# Shaping a minibinder for a Streptomyces discoidin domain-containing protein

The target, a discoidin domain-containing protein from Streptomyces, or possibly one domain of it: MRVRPCPQSYLDTWNATGAWDRPANLARGGAASASSSEFSVVTSYRPGRAVDGDPATRWAGDWSDDQWWSVDLRGAQTVGRVVLDWEAAHAAAYRVEVSDDNRTWRTVWQTTSGRGGLETAAFTPTTARYVRVHGTERATRYGYSLREVAVHAR

The starting minibinder, 67 residues long: DDSTPEGEARLYALAREYNDRFLALLAAGASIDELRRLIASLRRDAPGSLPADHFIPQMEQVVRALQ

Computed backbone of the complex, before any changes:
């Protein structure tokens, strides 16, 4: 099946400012993990696909409402903005959470009105090592799917 | 009941199991006929379900590439 879900005009503008790459994107190349990942006979939807800088790849989770994706920024960073490129299988409700230790999490942003595609969570900058996108309600019957996640200081 | 959240979860888990078996058969060098029989079994065990409609086309894509 086709690897590119988007028209060429979208791809031409998707990263025009470098927002998905270092140094602006603290998540690029970070160690990603998730509550689950769908395995396919044709491709892998592993968590790292959401921080590889390639909008043609994605993380996809199991088909249930309570699923999460996270990234280890590899040290404490100032975090004030998370940009999500959701696939059509997106969360209607989700939280953006942060952590210092990958065990205790605090919510820095949330919505019950997720629309898919590009969404931005902006919040008062805080220090954290881990960032998590935590779905609570699917907008579709499929598992959540993220093409890319960017983490910015502000 | 296949229409409940629990029923949908069972059908998804079933389709995931078939996906794993398909991958195992590929690794073992299984024939195209064996692969097709597995696809047919998933279609029979989860007829018209969203999980089967999700995984079957991917399996069929692999079979086409091997022919």
């Amino acid at each position: 099946m086709r690897v590119r879900p988007c028209p060429q005009s979208y791809l031409d503008t998707w990263n025009a400012t470098g927002a998905w790459d270092r140094p602006a994107n603290l998540a690029r190349g970070g160690a990603a993990s998730a509550s689950s990942s769908e395995f396919s006979v044709v491709t892998s939807y592993r968590p790292g696909r959401a921080v590889d800088g390639d909008p043609a790849t994605r993380w996809a989770g199991d088909w249930s409402d309570d699923q999460w994706w996270s990234v280890d920024l590899r040290g404490a960073q100032t975090v004030g903005r998370v940009v999500l490129d959701w696939e059509a299988a997106h969360a209607a409700a989700y939280r953006v959470e942060v952590s210092d230790d990958n065990r205790t999490w605090r919510t820095v942003w949330q919505t019950t009105s997720g629309r898919g595609g590009l969404e931005t969570a902006a919040f008062t900058p805080t220090t954290a090592r881990y960032v998590r996108v935590h779905g609570t309600e699917r907008a579709t019957r499929y598992g959540y799917s993220l093409r890319e996640v960017a983490v910015h200081a502000r | 009941d296949d229409s409940t959240p629990e029923g949908e979860a069972r059908l998804y888990a079933l389709a995931r199991e078939y996906n794993d078996r398909f991958l195992a058969l590929l690794a073992a060098g299984a024939s195209i006929d064996e692969l097709r029989r597995l696809i047919a079994s998933l279609r029979r065990d989860a007829p018209g379900s969203l999980p089967a409609d999700h995984f079957i086309p991917q399996m069929e894509q692999v079979v086409r590439a091997l022919q």

The site lies mostly on the target's loops. One stretch runs from Glu38 through Phe39, Ser40 and Val41 to Val42, while others supply Asp62, Trp63, Arg141 and Tyr142. The binder meets this mix of charged, polar and greasy groups with helices 1 and 3.

Every structure here, and every gain or loss in binding, is a computational estimate rather than a measurement. Each variant makes swaps in the binder and is compared with the baseline, the best design so far.

## The helix faces and the target's loops

What happens with Asn19 to Tyr, Pro51 to Phe and Gln58 to Leu? Asn19 hydrogen-bonds to the backbone of target Phe39, Pro51 rests on target Trp63, and Gln58 hydrogen-bonds to target Ser40 while touching Val42.

Predicted affinity decreases sharply, and the binder cannot be placed reliably. Both hydrogen-bonding amides are gone and the new rings may crowd the interface, but their effects cannot be separated.

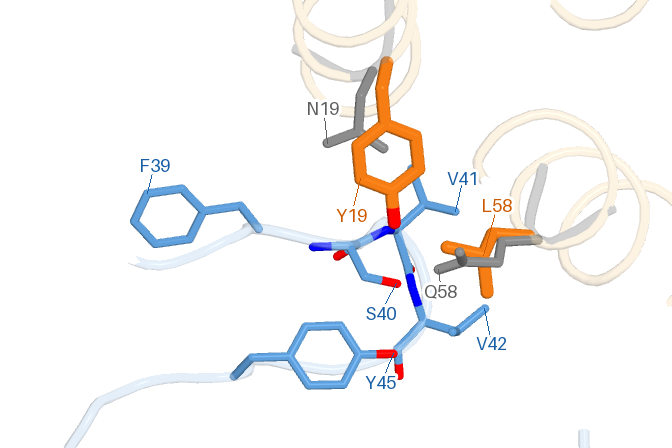
Asn19 to Tyr and Gln58 to Leu are laid onto the baseline pose near target Phe39, Ser40 and Val42, with old side chains gray, new ones orange and target residues blue. In every panel, a dashed line is a polar contact in that particular model; the text goes by what most predictions agree on, which may be fewer bonds.

How do Glu8 to Ala and Tyr12 to Gln fare? On helix 1, Glu8 forms a salt bridge with target Arg141. Tyr12 lies against target Asp62 and Trp63 and hydrogen-bonds to the aspartate.

This variant is predicted to bind far worse, with no dependable pose. Alanine cannot pair with a charge, and glutamine probably cannot replace a ring that offers both a broad surface and a well-placed hydroxyl.

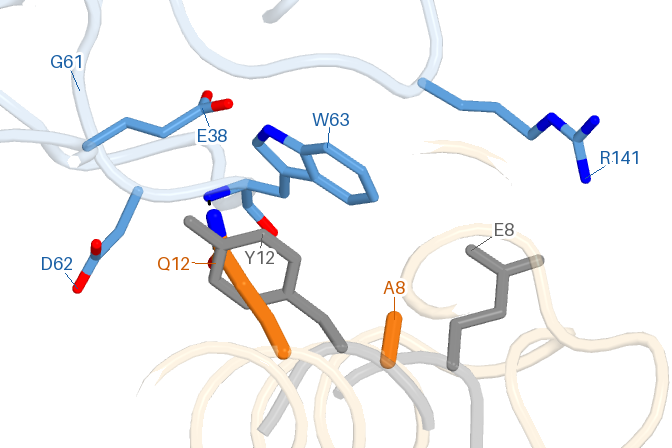
Glu8 to Ala and Tyr12 to Gln appear with target Asp62, Trp63 and Arg141.

What about Arg16 to Phe with Asn19 to Leu? Arg16 pairs with the negative charge of target Asp62, and Asn19, a turn along helix 1, bonds to the target's backbone.

There is a large decrease in predicted affinity, and the binder's position becomes uncertain. Neither hydrophobic side chain can make these bonds, so the target's polar groups may be left without partners.

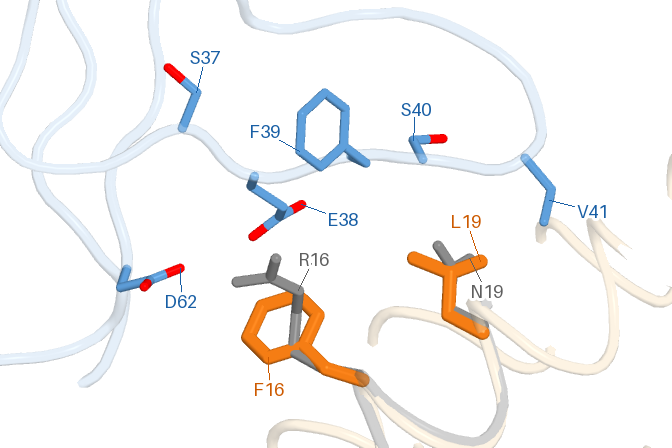
Arg16 to Phe and Asn19 to Leu are overlaid on the baseline pose beside target Phe39 and Asp62.

What do Leu50 to Lys and Gln58 to Arg do on helix 3? Leu50 nestles among target Trp63, Arg141 and Tyr142, while Gln58 meets target Ser40 and Val42.

The design is predicted to bind much worse and finds no convincing placement. Lysine would put a positive charge beside target Arg141, a plausible penalty, though the arginine swap may also contribute.

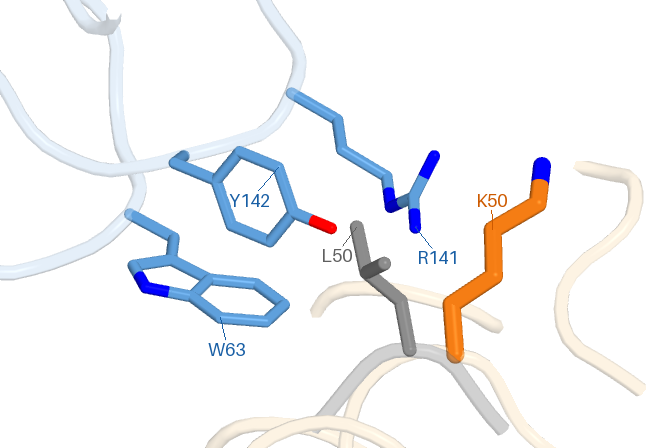
Leu50 to Lys is shown among target Trp63, Arg141 and Tyr142.

What if the swaps are Leu50 to Val and Val62 to Ile? Leu50 sits in that same cluster, and binder Val62, farther along helix 3, touches target Val41.

Predicted affinity decreases steeply, leaving no trustworthy pose. Both swaps keep hydrophobic character, so shape seems to matter: valine may fall short at position 50, or isoleucine may be too bulky at 62.

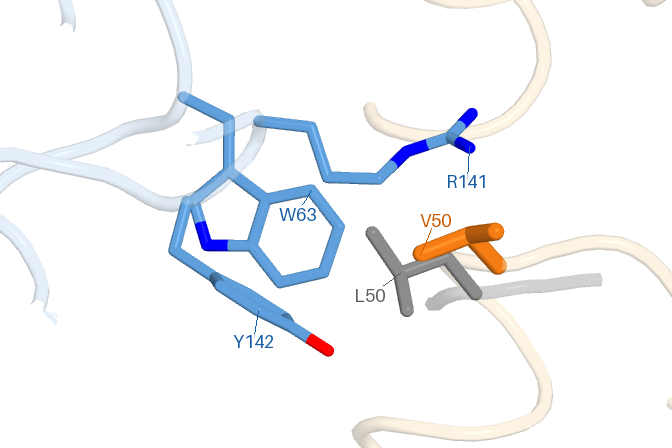
Leu50 to Val is drawn with target Trp63, Arg141 and Tyr142.

How does Leu50 to Lys fare alongside Gln58 to Asn and Met59 to Ile? Leu50 contacts the cluster around target Trp63, Gln58 bonds to target Ser40, and Met59 only grazes target Val41.

The variant is predicted to bind far worse, and its pose is unresolved. Lysine is again a suspect, but the shorter asparagine might also fail to reach target Ser40.

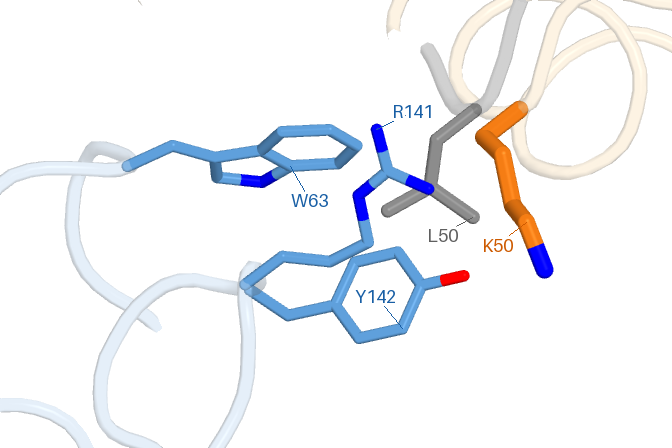
Target Trp63, Arg141 and Tyr142 are shown around the Leu50 to Lys swap.

What follows from Tyr12 to Ala and Gln61 to Ser? Tyr12 engages target Asp62 and Trp63, whereas Gln61 just brushes target Met1 and Val42.

Predicted affinity decreases greatly, with no clear binding position. Losing the tyrosine is the likelier cause, given its more substantial contacts, although it is not tested alone.

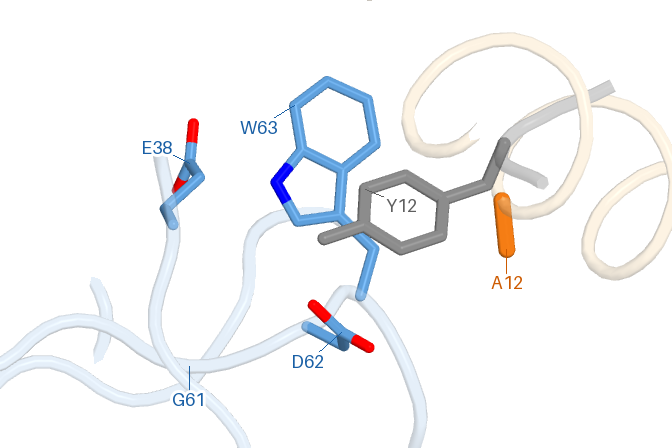
Tyr12 to Ala appears beside target Asp62 and Trp63.

What is the effect of Asn19 to Glu with Val62 to Leu? Asn19 bonds to the backbone of target Phe39, and Val62 leans on target Val41.

This design is predicted to bind much worse and lacks a reliable pose. Charged glutamate cannot donate a hydrogen bond as asparagine can, and leucine may fit poorly against target Val41.

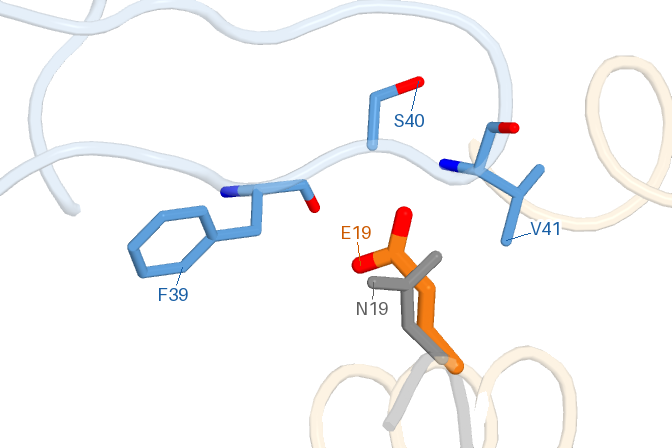
Asn19 to Glu is laid onto the baseline pose by target Phe39, Ser40 and Val41.

## Around target Phe39 and Ser40

What comes of Ser49 to Phe and Gln58 to Glu? Ser49 lies in a binder loop with no lasting target contact. Gln58 hydrogen-bonds to target Ser40 and touches Val42.

Predicted affinity increases greatly, and this variant becomes the baseline. Glu58 keeps both contacts, and its charge may strengthen the bond to the serine hydroxyl. Phe49 only skims target Arg141. Elsewhere, binder Tyr12, Ala15 and Arg16 gain contact with target Phe39, and binder Asn19 trades its backbone bond from target Phe39 to Val41. Binder Pro51 and His54 stop resting on target Trp63 and Glu38, respectively. Better burial of Phe39 may help explain the gain, but neither swap can take sole credit.

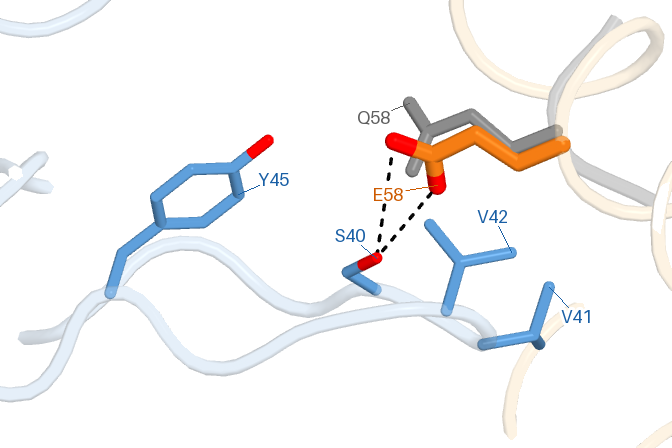
Gln58 to Glu is shown with target Ser40, Val41, Val42 and Tyr45.

How does this baseline respond to Tyr12 to Met and Asn19 to Phe? Both old residues touch target Phe39. Tyr12 also meets target Trp63 and bonds to Asp62, while Asn19 bonds to the backbone of target Val41.

The variant is predicted to bind far worse, with no credible placement. Both side-chain hydrogen bonds are removed, and hydrophobic surface apparently does not make up for them.

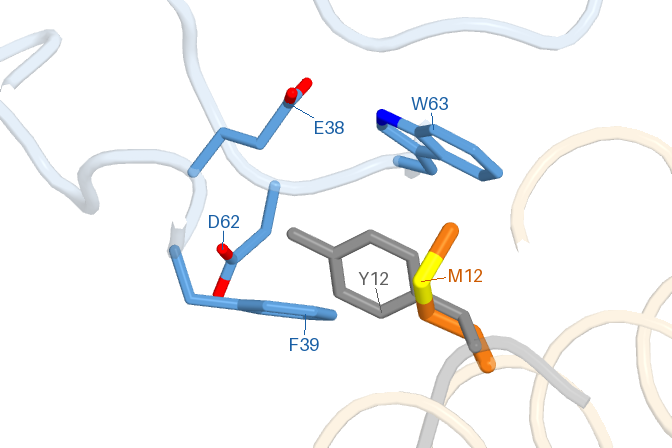
Tyr12 to Met is overlaid on the baseline pose near target Phe39, Asp62 and Trp63.

## Outside the contact patch

Do Leu26 to Arg and Leu42 to Phe make a difference? These binder leucines, on helices 1 and 2, have no persistent contact with the target.

Predicted affinity increases, and both swaps are carried forward. Neither new residue makes steady contact either, so the interface contacts do not explain the result. An effect on the binder's own fold is possible.

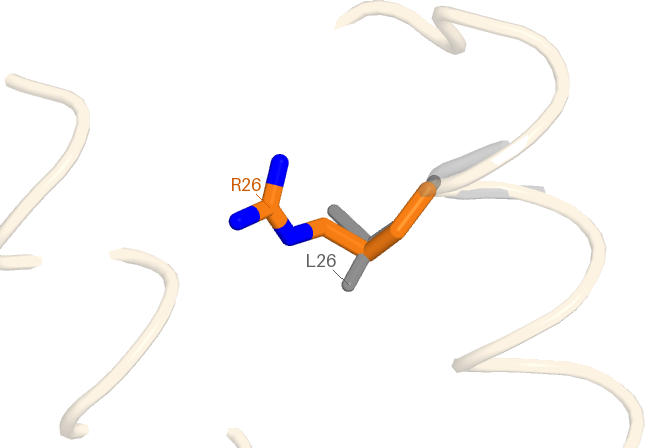
Leu26 to Arg is shown with no target residue near enough to draw.

## Along the target's Glu38 to Val42 loop

What happens with Asn19 to Ile and Phe55 to Lys? Asn19 touches target Phe39 and Ser40 and bonds to the Val41 backbone. Phe55, on helix 3, lies against target Phe39 and Trp63.

The design is predicted to bind worse. Ile19 touches target Phe39, Ser40 and Val41 but loses the hydrogen bond. Lys55 lies along target Glu38 and Phe39, forming a salt bridge with the first and a hydrogen bond to the backbone of the second. Binder Arg16 gains a bond to the backbone of target Ser37, and binder Pro51 returns to target Trp63. The loss at position 19 may outweigh these additions.

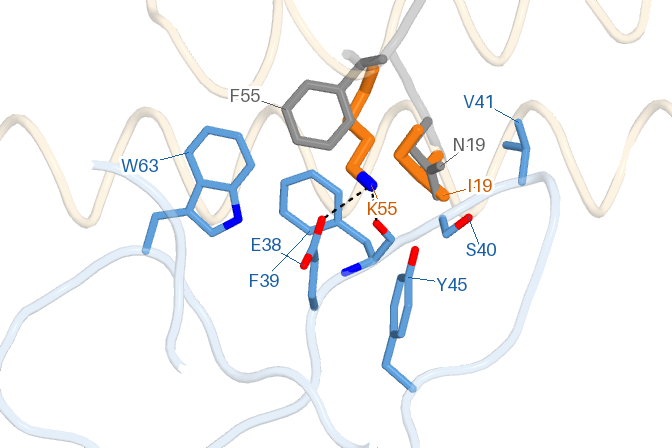
Asn19 to Ile and Phe55 to Lys appear with target Glu38, Phe39, Val41 and Trp63.

What about Arg16 to Asn and Glu58 to Tyr? Arg16 rests on target Phe39 and pairs with Asp62, while Glu58 bonds to target Ser40 and touches Val42.

Predicted affinity decreases sharply, and no pose can be trusted. Asparagine gives up the salt bridge, and tyrosine is probably the wrong shape to preserve the serine bond.

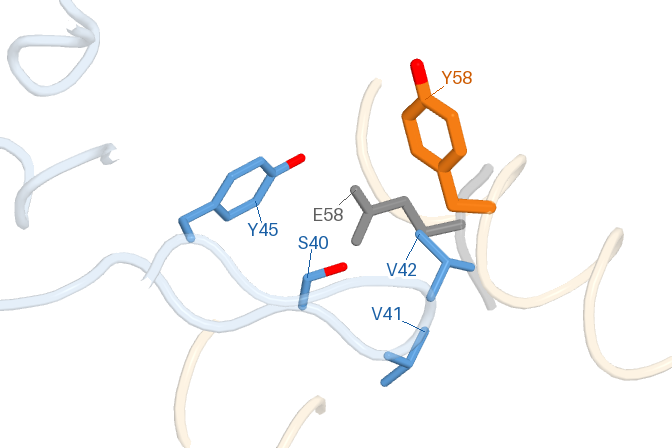
Glu58 to Tyr is laid onto the baseline pose beside target Ser40 and Val42.

How does Phe55 to Lys fare with Leu11 to Ala and Asp53 to Glu? Phe55 contacts target Phe39 and Trp63. Leu11 on helix 1 and Asp53 on helix 3 have no regular target partner.

This variant is predicted to bind better and becomes the baseline. Lys55 again reaches target Glu38 and the Phe39 backbone, while Ala11 and Glu53 make no steady contact. Binder Glu8 gains a salt bridge with target Arg138, on a strand. Binder Leu50 and Pro51 pick up target Tyr142 and Trp63, respectively, and binder Met59 leaves target Val41. Lysine plausibly suits this spot because its hydrocarbon stem covers the loop while its charged tip finds polar partners. That casts suspicion on Ile19 in the earlier Lys55 variant, though the other swaps here may contribute indirectly.

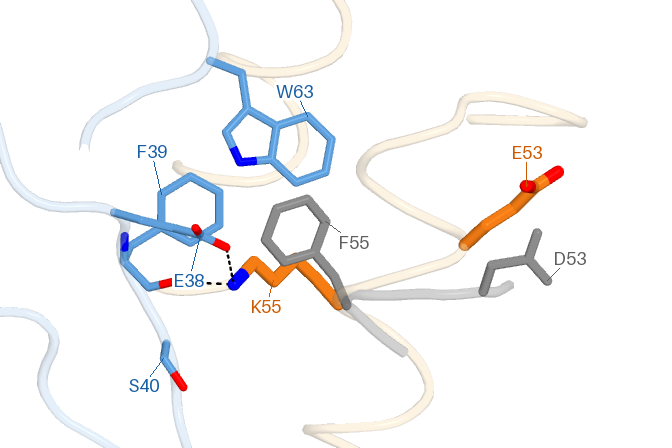
Phe55 to Lys and Asp53 to Glu are drawn with target Glu38, Phe39, Ser40 and Trp63.

## The target's aromatic rings and valines

What do Ala15 to Leu, Pro51 to Ala and Glu58 to Ser do together? Ala15 touches target Phe39, Pro51 touches target Trp63, and Glu58 meets target Ser40 and Val42.

A large decrease in predicted affinity follows, with the binder's placement in doubt. Leucine may crowd Phe39, alanine may cover less of Trp63, and serine may be too short to reach Ser40.

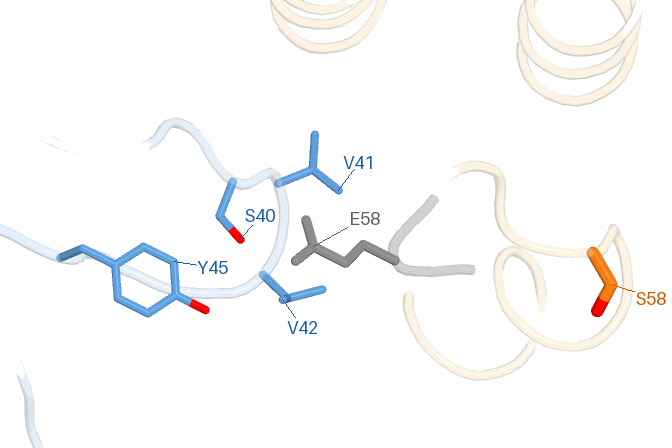
Glu58 to Ser is overlaid on the baseline pose near target Ser40 and Val42.

What if Leu23 to Arg is paired with Val62 to Asn? The old residues contact target Val41 from helices 1 and 3.

The design is predicted to bind much worse, and the binder moves on the target. Arg23 only brushes target Ser40, and Asn62 has no stable contact. Polar side chains probably make a poor cover for the greasy valine.

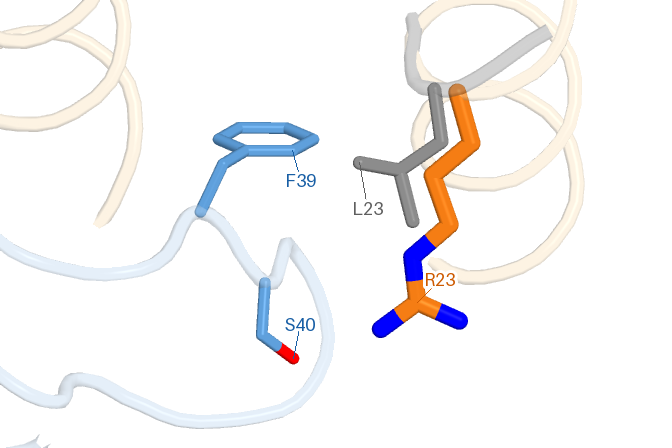
Leu23 to Arg appears near target Phe39 and Ser40, with the old binder laid onto the new pose.

How do His54 to Phe and Glu58 to Tyr fare? His54 lies against target Trp63 and Tyr142 and hydrogen-bonds to the latter. Glu58 bonds to target Ser40 and touches Val42.

Predicted affinity decreases greatly. Phe54 still contacts both target rings, Tyr58 still touches target Val42, and binder Met59 regains target Val41. Both hydrogen bonds vanish, however, which suggests that at least one matters more than added ring surface.

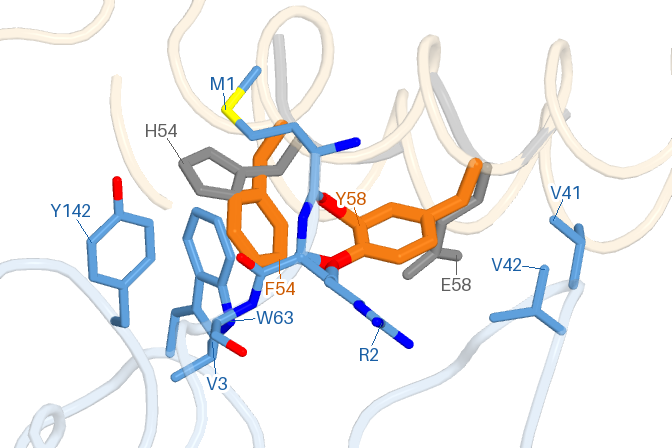
His54 to Phe and Glu58 to Tyr are shown with target Val41, Val42, Trp63 and Tyr142.

## The whole interface

The best design carries Leu11 to Ala, Leu26 to Arg, Leu42 to Phe, Ser49 to Phe, Asp53 to Glu, Phe55 to Lys and Gln58 to Glu. It is predicted to bind far better than the start, and its interface is modelled with confidence.

Its sequence: DDSTPEGEARAYALAREYNDRFLALRAAGASIDELRRLIASFRRDAPGFLPAEHKIPEMEQVVRALQ

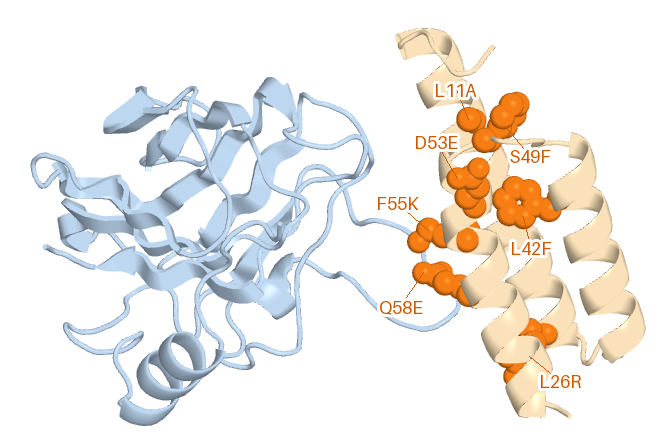
The final complex shows the target in pale blue and the binder in pale orange, with side chains that differ from the start as orange spheres.

What does this target want from a binder? Because the swaps come in groups, the preferences of single positions are inferences. On helix 1, the predictions favor an acid at 8 for target Arg138 and Arg141, with tyrosine at 12 and arginine at 16 for target Asp62. Those two join a small residue at 15 around target Phe39, and asparagine at 19 bonds to the target's backbone.

On helix 3, they favor leucine at 50 and proline at 51 against target Trp63, histidine at 54 for target Tyr142, lysine at 55 for target Glu38, and glutamate at 58 for target Ser40. Binder Phe22, Leu23 and Val62 give target Val41 a hydrophobic surround.

The predictions argue against trading the hydrogen-bonding or charged groups at binder positions 12, 16, 19, 54 and 58 for greasy bulk, and against polar side chains at 23, 50 and 62. Even conservative swaps at 50 and 62 call for caution.